Student: How does an antibody grip a site where hydrophobic side chains lie among acidic groups and exposed backbone? The target is an LSM domain-containing protein from Microbacterium.

Target sequence: MGAFRKVLLLRTVIVNLTDGSSISGVLYRDPGNLIVLKNATYFEPGAEPAPLDGDTVIDRAQVLFVQAP

Starting antibody Fv: VH: QVQLVQSGAEVKKPGSSVKVSCKASGGLRSAGNLSWVRQAPGQGLEWMGWIIPAYDVTNYAQKFQGRVIITADESSNTAYMELNSLKSEDTAVYYCAKLLRVVEIRSKTSKRRDSDIWGQGTMVTVSS VL: DIVLTQTPLSLPVSLGDQASISCRSSQSVVTLFGIQYLHWYLQKPGQSPKLLIYKVSNRFSGVPDRFSGSGSGTDFTLKISRVEAEDLGVYFCSQNDDLNIYTFGAGTKLELK

Modelled complex:
């Protein structure tokens, strides 16, 4: 997850998590060990996508990898 | 909605390998993160590793690193656990399971589904 | 690795008794946002384990309210207010980390006196 802040800030990203779920949204900030997304949608395998209101805060330790479509 | 169905019991000799299958009805990708857990007769549960089939990413317990290979075949909706260099202490029931997820997100509207789905178990007996 | 120590290993009861099972972790299980991924399973003879309580105190779907969980940090308790025949079996505590690496306690056998 190195220096992705420089490359991906303010872009729409897909954050892929250790439980196999993912969250798409705009990478707004990544303070310390956190990732903050705006306009996020949560995807869990076998479920319908769920919009998330407000800021979405994710612990970086739970992230497998990040994509920028 | 996901059901996990495992292959039948096996009897193996020490030094050989076993490959247990776990078919995910409703789709392997829908399982998300799929774990393998074993239980020796009369003993507790021991987590072996997981796979995320959508990404073909695995994570193994340190005890099994180098002996276990967990794979997934999306065309058949089946995951596999292969354990090599079998010893008598590997005699156990082997489960595939979709365990409770650990990932936590903070949002005003997030409501996450929790799951606890286990296969029926596969007895593997290692004897000379 | 986090080690979970359960006590007692065997708990003989009469139907209608209250039962209490302890799980102690070798280090704190508190994670980000104060979440504790400490769970309880019941395994009946010849069956797969089934989740009862997740994240310390939340009952899983379909679990009767006679089951309750409590605790914090390193010390956790499962209580059954009135033991029924269907509650007999082996109880395991478990924990997982952010990478979904799991460990389990050795189990507590709830059995009739």
């Amino acid at each position: 997850m190195g220096a992705f802040r420089k490359v991906l800030l303010l872009r729409t990203v897909i954050v892929n998590l250790t439980d196999g779920s993912s969250i798409s949204g705009v990478l707004y900030r990544d303070p310390g060990n956190l990732i903050v997304l705006k306009n996020a949608t949560y995807f869990e395998p076998g479920a319908e996508p769920a919009p998330l209101d407000g800021d979405t805060v994710i612990d970086r330790a739970q992230v497998l990898f990040v994509q920028a479509p | 909605q996901v059901q996990l169905v495992q292959s039948g019991a096996e009897v193996k000799k020490p030094g050989s390998s076993v490959k247990v299958s776990c078919k995910a009805s409703g789709g392997l990708r829908s399982a998300g993160n799929l774990s393998w857990v074993r239980q020796a007769p009369g003993q507790g549960l021991e987590w072996m590793g997981w796979i995320i089939p959508a990404y073909d990413v695995t994570n193994y317990a340190q005890k099994f690193q180098g002996r276990v290979i967990i794979t997934a075949d999306e065309s058949s909706n089946t995951a596999y656990m292969e354990l090599n260099s079998l010893k008598s202490e590997d005699t156990a029931v082997y489960y595939c399971a979709k365990l409770l997820r650990v990932v936590e997100i903070r949002s005003k509207t997030s409501k996450r589904r929790d799951s606890d789905i286990w296969g029926q178990g596969t007895m593997v007996t290692v004897s000379s | 690795d986090i080690v979970l120590t359960q006590t007692p290993l065997s708990l003989p009861v009469s139907l209608g008794d209250q039962a209490s099972i302890s799980c102690r972790s070798s280090q704190s299980v508190v994670t980000l946002f104060g979440i504790q991924y400490l769970h309880w399973y019941l395994q009946k003879p010849g069956q797969s384990p089934k989740l009862l309580i997740y994240k310390v105190s939340n009952r899983f779907s379909g679990v009767p309210d006679r089951f309750s969980g409590s605790g914090s940090g390193t010390d956790f308790t499962l209580k059954i207010s009135r033991v029924e025949a269907e509650d007999l079996g082996v109880y395991f505590c478990s924990q997982n980390d952010d990478l979904n690496i799991y460990t389990f306690g050795a189990g507590t056998k709830l059995e009739l006196k």

Tutor: It has to cover the greasy surface while leaving polar groups with partners. All structures and binding effects here are computed, not measured. Numbering is sequential along each chain; antibody residues are marked VH or VL, and unmarked ones are the target's.

Student: What does VH Ile105Leu do in CDR-H3?

Tutor: Computed binding goes down from the start. VH Ile105 rests against the target's Leu17, Ile23 and Tyr42. The leucine design has no reliable pose, so a poorer fit from its shifted branch is only an inference.

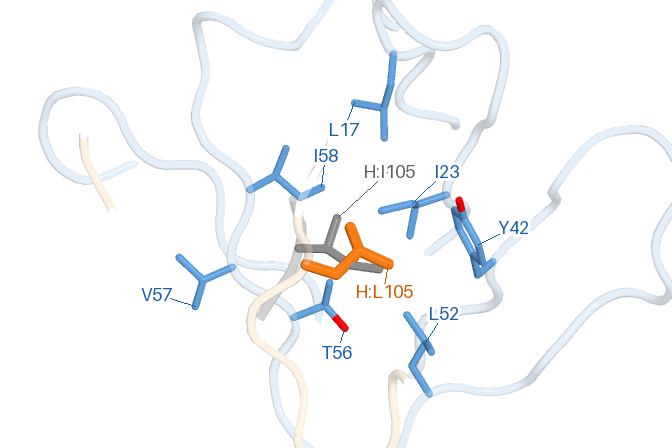
VH Ile105Leu near Leu17, Ile23 and Tyr42, with the old side chain gray, the new orange and target residues blue. Each close-up shows one of several predicted models, with close polar atoms joined by dashes; the discussion ignores those that don't recur across predictions.

Student: And VH Tyr55Ile with VH Arg113His?

Tutor: Predicted binding is about the same. In CDR-H2, isoleucine keeps tyrosine's contact with Phe65 but cannot hydrogen-bond to Asn16. In CDR-H3, histidine settles against Glu44, which arginine only grazes. VH Arg101 also loses its hydrogen bond to Tyr42.

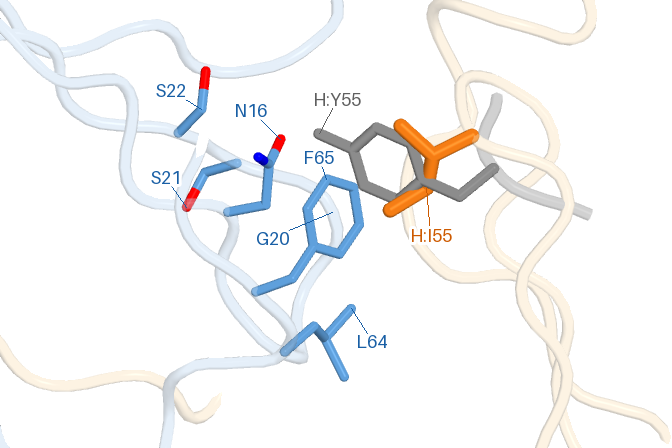
VH Tyr55Ile beside Asn16 and Phe65.

Student: What about VH Val103Tyr and VH Arg113Trp?

Tutor: A predicted loss. The valine sits among Leu17, Asp19 and Gln62, where tyrosine may be too bulky. With two replacements and no trustworthy structure, the cause stays open.

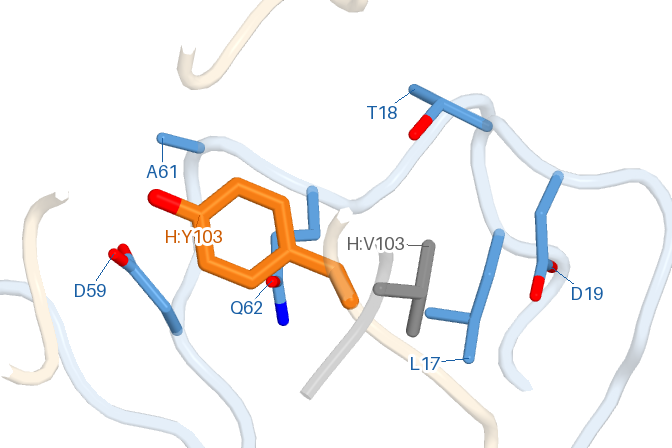
VH Val103Tyr laid onto the earlier pose, near Leu17, Asp19 and Gln62.

Student: How do VH Ser30Asn and VH Tyr55Leu fare?

Tutor: Computed binding holds level. In CDR-H1, asparagine turns serine's faint contact with Gly46 into a hydrogen bond to its backbone. Leucine keeps Phe65 but gives up Asn16, and VH Arg101 again loses Tyr42. These effects may cancel.

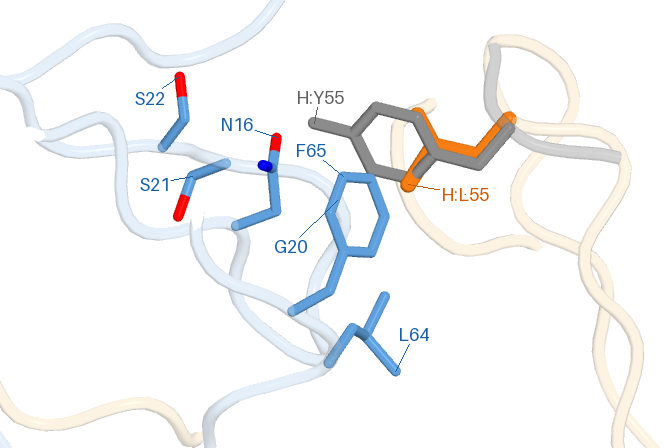
VH Tyr55Leu beside Asn16 and Phe65.

Student: What follows from VH Glu104Asp with VH Arg106Pro?

Tutor: Computed binding falls, leaving the start as the running best. Both original residues hydrogen-bond through their backbones, to Gln62 and Val57 respectively. Proline lacks an amide hydrogen and could disrupt the pairing with Val57, though the pose is too uncertain to tell.

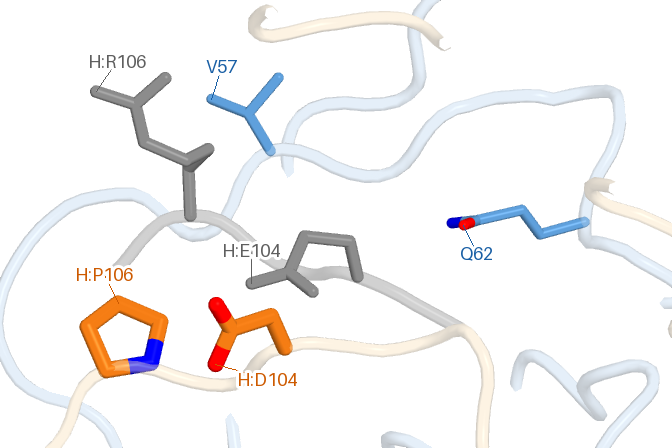
VH Glu104Asp and VH Arg106Pro laid onto the earlier pose, by Val57 and Gln62.

Student: And VH Thr109Ser with VH Ser110Phe?

Tutor: A large predicted gain makes this the running best. VH Ser109 keeps threonine's hydrogen bond to the Asp53 backbone. VH Phe110 lies against Tyr42 and Leu52, where serine only brushes Leu52. VH Glu104 gains a backbone pairing with Asp59, despite their like charges, while VH Arg101 and VH Val103 shed contacts. Covering hydrophobic surface plausibly helps, but neither replacement is tested alone.

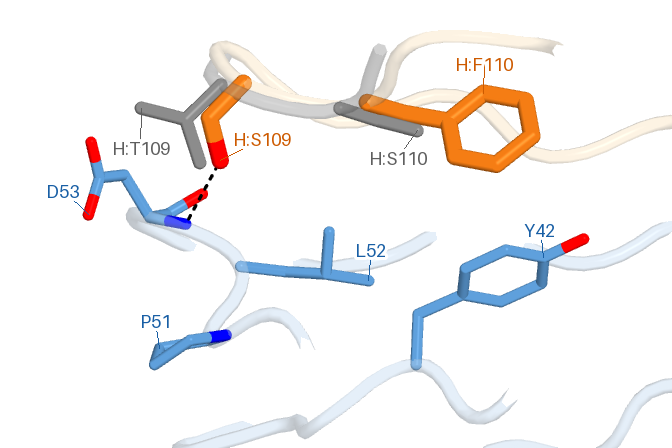
VH Thr109Ser and VH Ser110Phe near Tyr42, Leu52 and Asp53.

Student: On that background, what about VH Ser107Arg and VL Leu99Ser?

Tutor: Computed binding goes down. VH Ser107 nestles against Leu52 and Thr56 and hydrogen-bonds to the Asp53 backbone. Arginine loses all this, perhaps for lack of room, and VH Glu104 unpairs from Asp59. VL position 99, in CDR-L3, makes little contact either way.

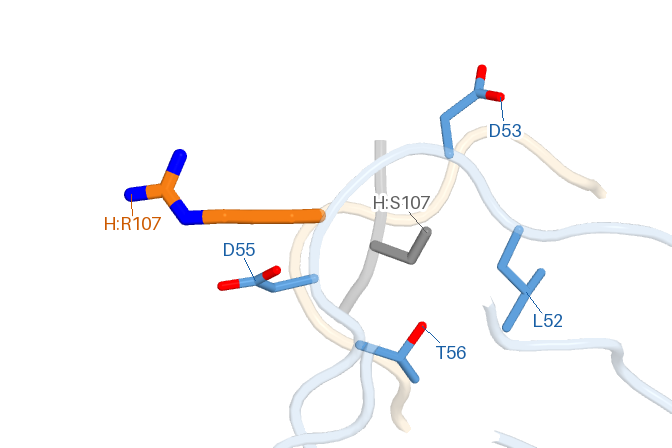
VH Ser107Arg among Leu52, Asp53, Asp55 and Thr56.

Student: What does VH Arg113Tyr do alone?

Tutor: The prediction hardly moves. Neither side chain holds a lasting contact with the target here, so the ring apparently has little to offer.

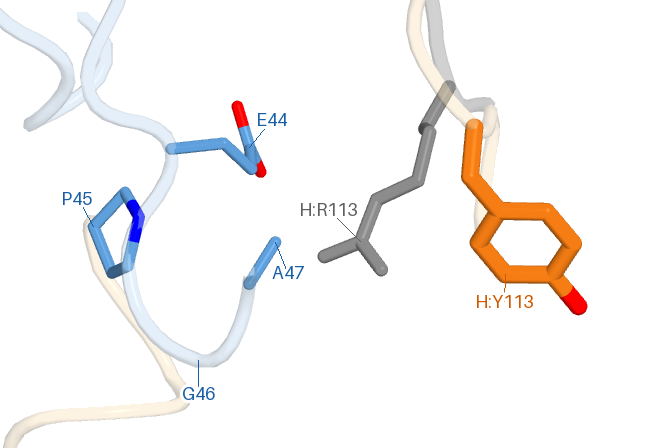
VH Arg113Tyr with Glu44, Pro45 and Gly46.

Student: How about VH Gly32Asn, VH Arg101Pro and VL Phe33Ile?

Tutor: The predicted loss is large. Asparagine gains contact with Pro45, but proline removes arginine's salt bridges to Asp19 and Glu44. In CDR-L1, isoleucine loses phenylalanine's hold on Leu34, Val57 and Ile58. Lost charge pairing, lost hydrophobic cover or both could be responsible.

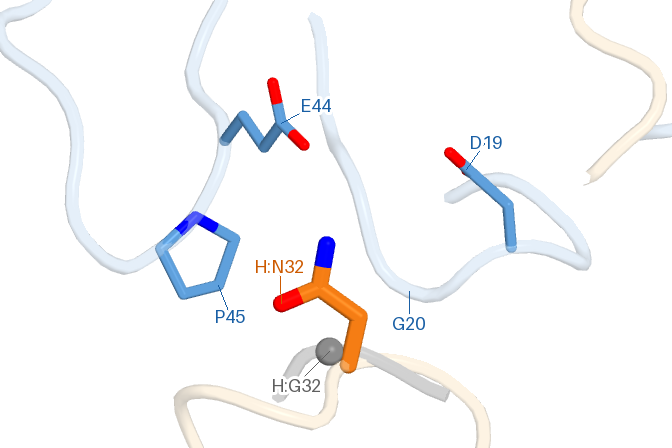
VH Gly32Asn near Asp19, Gly20 and Pro45.

Student: And VL Leu99Phe with VL Asn100Asp?

Tutor: Computed binding drops steeply, and no dependable pose emerges. VL Asn100 hydrogen-bonds to Thr18; aspartate would remove a donor and bring negative charge near Asp19. The added ring could also contribute.

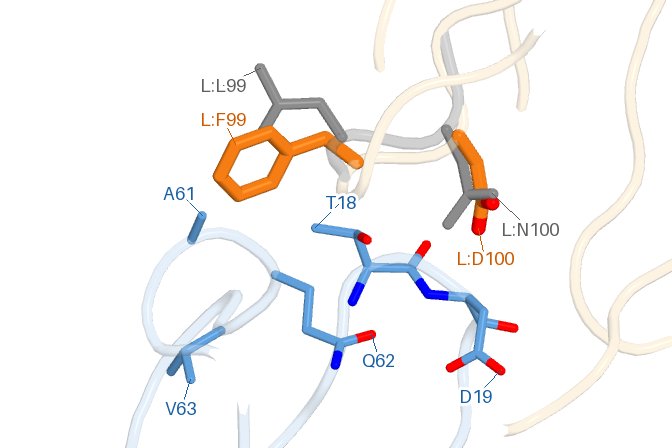
VL Leu99Phe and VL Asn100Asp laid onto the earlier pose, near Thr18, Asp19 and Ala61.

Student: What comes of VH Val102Lys, VH Ile105Phe and VH Phe110Tyr?

Tutor: No clear predicted change. Lysine, like valine, only skims the target. VH Phe105 trades Leu17 for Leu52 and Thr56, while VH Tyr110 keeps the ring contacts and adds a hydrogen bond to Glu44. VH Glu104 loses its pairing with Asp59, possibly offsetting the additions.

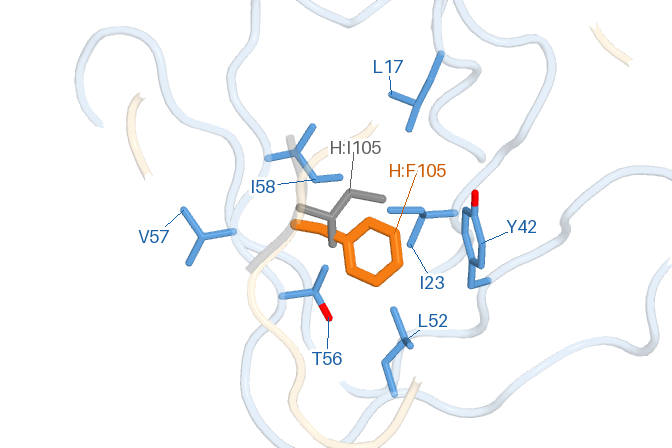
VH Ile105Phe among Ile23, Tyr42, Leu52 and Thr56.

Student: What about VL Leu99Tyr by itself?

Tutor: It brings a large predicted loss. Both side chains merely graze Thr18 and Ala61. The VH Glu104 pairing with Asp59 disappears, but the previous design loses that without a net penalty, so the contacts do not explain this result.

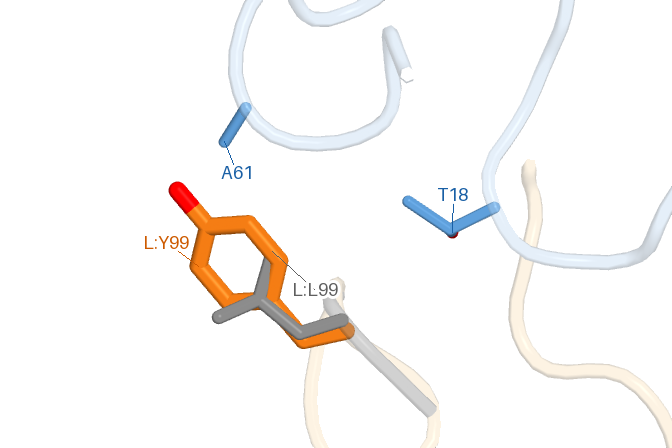
VL Leu99Tyr beside Thr18 and Ala61.

Student: And VH Tyr55His?

Tutor: Computed binding goes up, and this becomes the running best. Histidine keeps the Asn16 hydrogen bond and the Phe65 contact, without pressing on Asn16 as tyrosine does. Perhaps a smaller residue suits this spot best when it can still hydrogen-bond, which isoleucine and leucine side chains cannot.

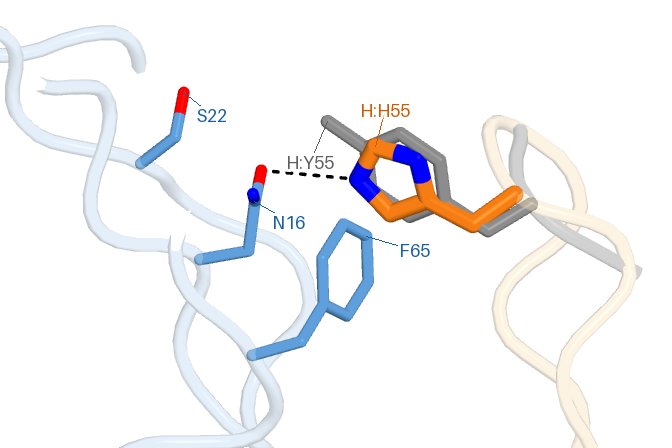
VH Tyr55His with Asn16, Ser22 and Phe65.

Student: What happens with VH Arg106Ile, VL Asp98Pro and VL Leu99Arg?

Tutor: A predicted gain, so all three join the running best. Isoleucine preserves the backbone pairing with Val57. Proline keeps the backbone hydrogen bond to Thr18, rests on Ala61 and Gln62, and removes a negative charge near Asp59. VL Arg99 stays peripheral. Reduced repulsion is a plausible reason, but no design isolates it.

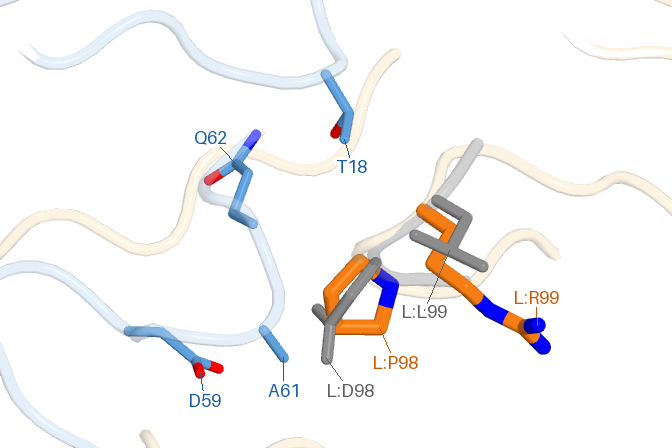
VL Asp98Pro and VL Leu99Arg near Thr18, Asp59, Ala61 and Gln62.

Student: How does VL Leu32Glu fare?

Tutor: Computed binding is essentially unchanged. Leucine touches the target's Asn33 and Asp59; glutamate touches Leu34 and Asp59. An acid near Asp59 therefore seems tolerable at this position.

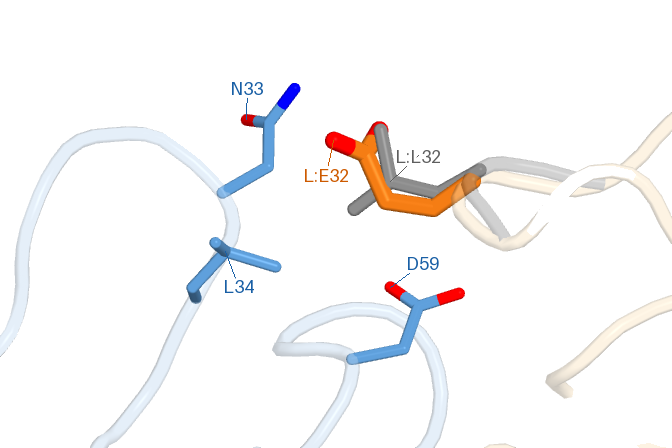
VL Leu32Glu beside the target's Asn33, Leu34 and Asp59.

Student: And VH Val103Leu?

Tutor: Predicted binding stays level. Valine by now only brushes Asp19 and Gln62. Leucine reaches Tyr42 and its backbone hydrogen-bonds to Gln62, yet these added contacts bring no evident benefit.

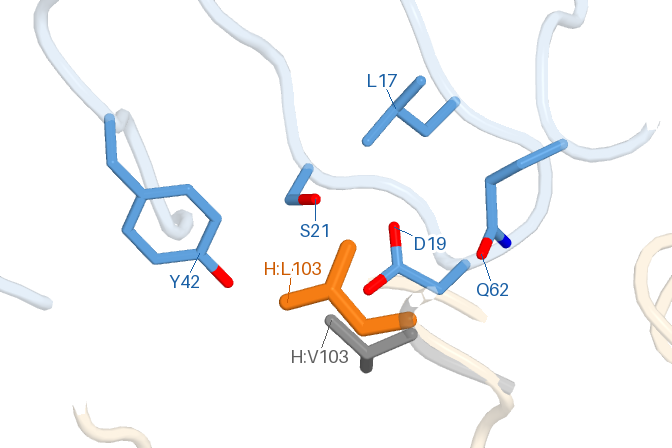
VH Val103Leu near Tyr42 and Gln62.

Student: What if VH Val103Leu comes with VH Arg29Leu and VH Lys108Pro?

Tutor: Again the prediction is about even, and the running best stands. These positions make weak contact at most, before and after. CDR-H1 gains contacts with Glu44 and Pro45, while VH Ile105 exchanges Leu17 and Tyr42 for Ile58, suggesting a balanced rearrangement.

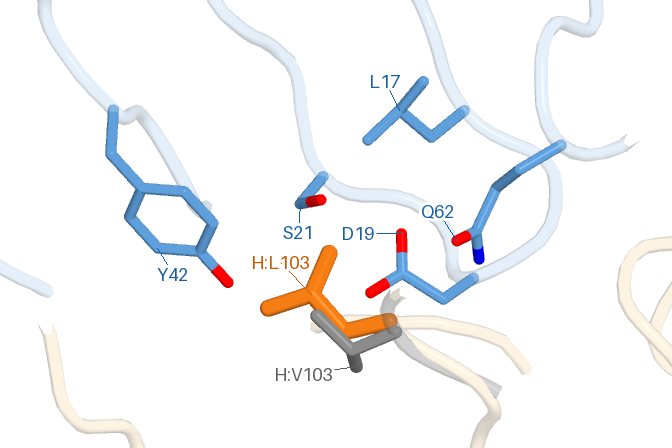
VH Val103Leu with Leu17, Asp19, Ser21, Tyr42 and Gln62.

Student: Which design is best overall?

Tutor: The one carrying VH Tyr55His, VH Arg106Ile, VH Thr109Ser, VH Ser110Phe, VL Asp98Pro and VL Leu99Arg. Its computed binding is far above the start's, and its interface is confidently modelled.

Final sequence: VH: QVQLVQSGAEVKKPGSSVKVSCKASGGLRSAGNLSWVRQAPGQGLEWMGWIIPAHDVTNYAQKFQGRVIITADESSNTAYMELNSLKSEDTAVYYCAKLLRVVEIISKSFKRRDSDIWGQGTMVTVSS VL: DIVLTQTPLSLPVSLGDQASISCRSSQSVVTLFGIQYLHWYLQKPGQSPKLLIYKVSNRFSGVPDRFSGSGSGTDFTLKISRVEAEDLGVYFCSQNDPRNIYTFGAGTKLELK

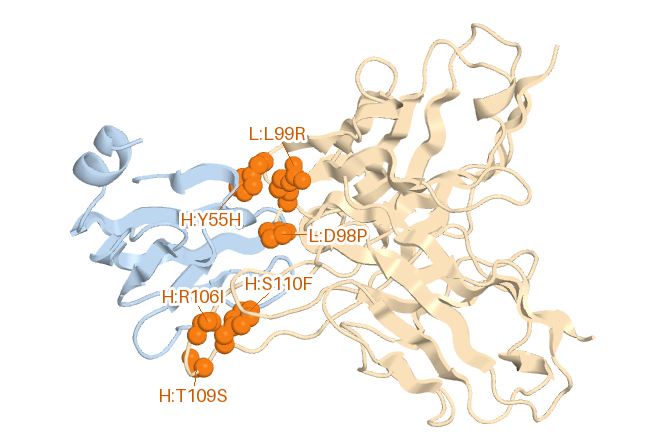
The final complex, with the target pale blue, the binder pale orange and side chains differing from the start as orange spheres.

Student: So what does this target want from a binder?

Tutor: The predictions favor a CDR-H3 whose backbone pairs with Val57 and Asp59 through VH positions 106 and 104, with isoleucine at VH 105 and an aromatic ring at VH 110 covering the patch around Tyr42. They favor small hydroxyl residues at VH 107 and 109 for the Asp53 backbone, and histidine at VH 55 for Asn16 and Phe65. The best design also keeps VH Arg101 facing acidic residues, VL Phe33 on hydrophobic ones and VL Asn100 at Thr18, and has uncharged proline at VL 98.

The predictions argue directly against leucine at VH 105 and tyrosine at VL 99. Less certainly, because the evidence comes from combined replacements, they disfavor proline at VH 101 or 106, tyrosine at VH 103, arginine at VH 107, isoleucine at VL 33 and aspartate at VL 100.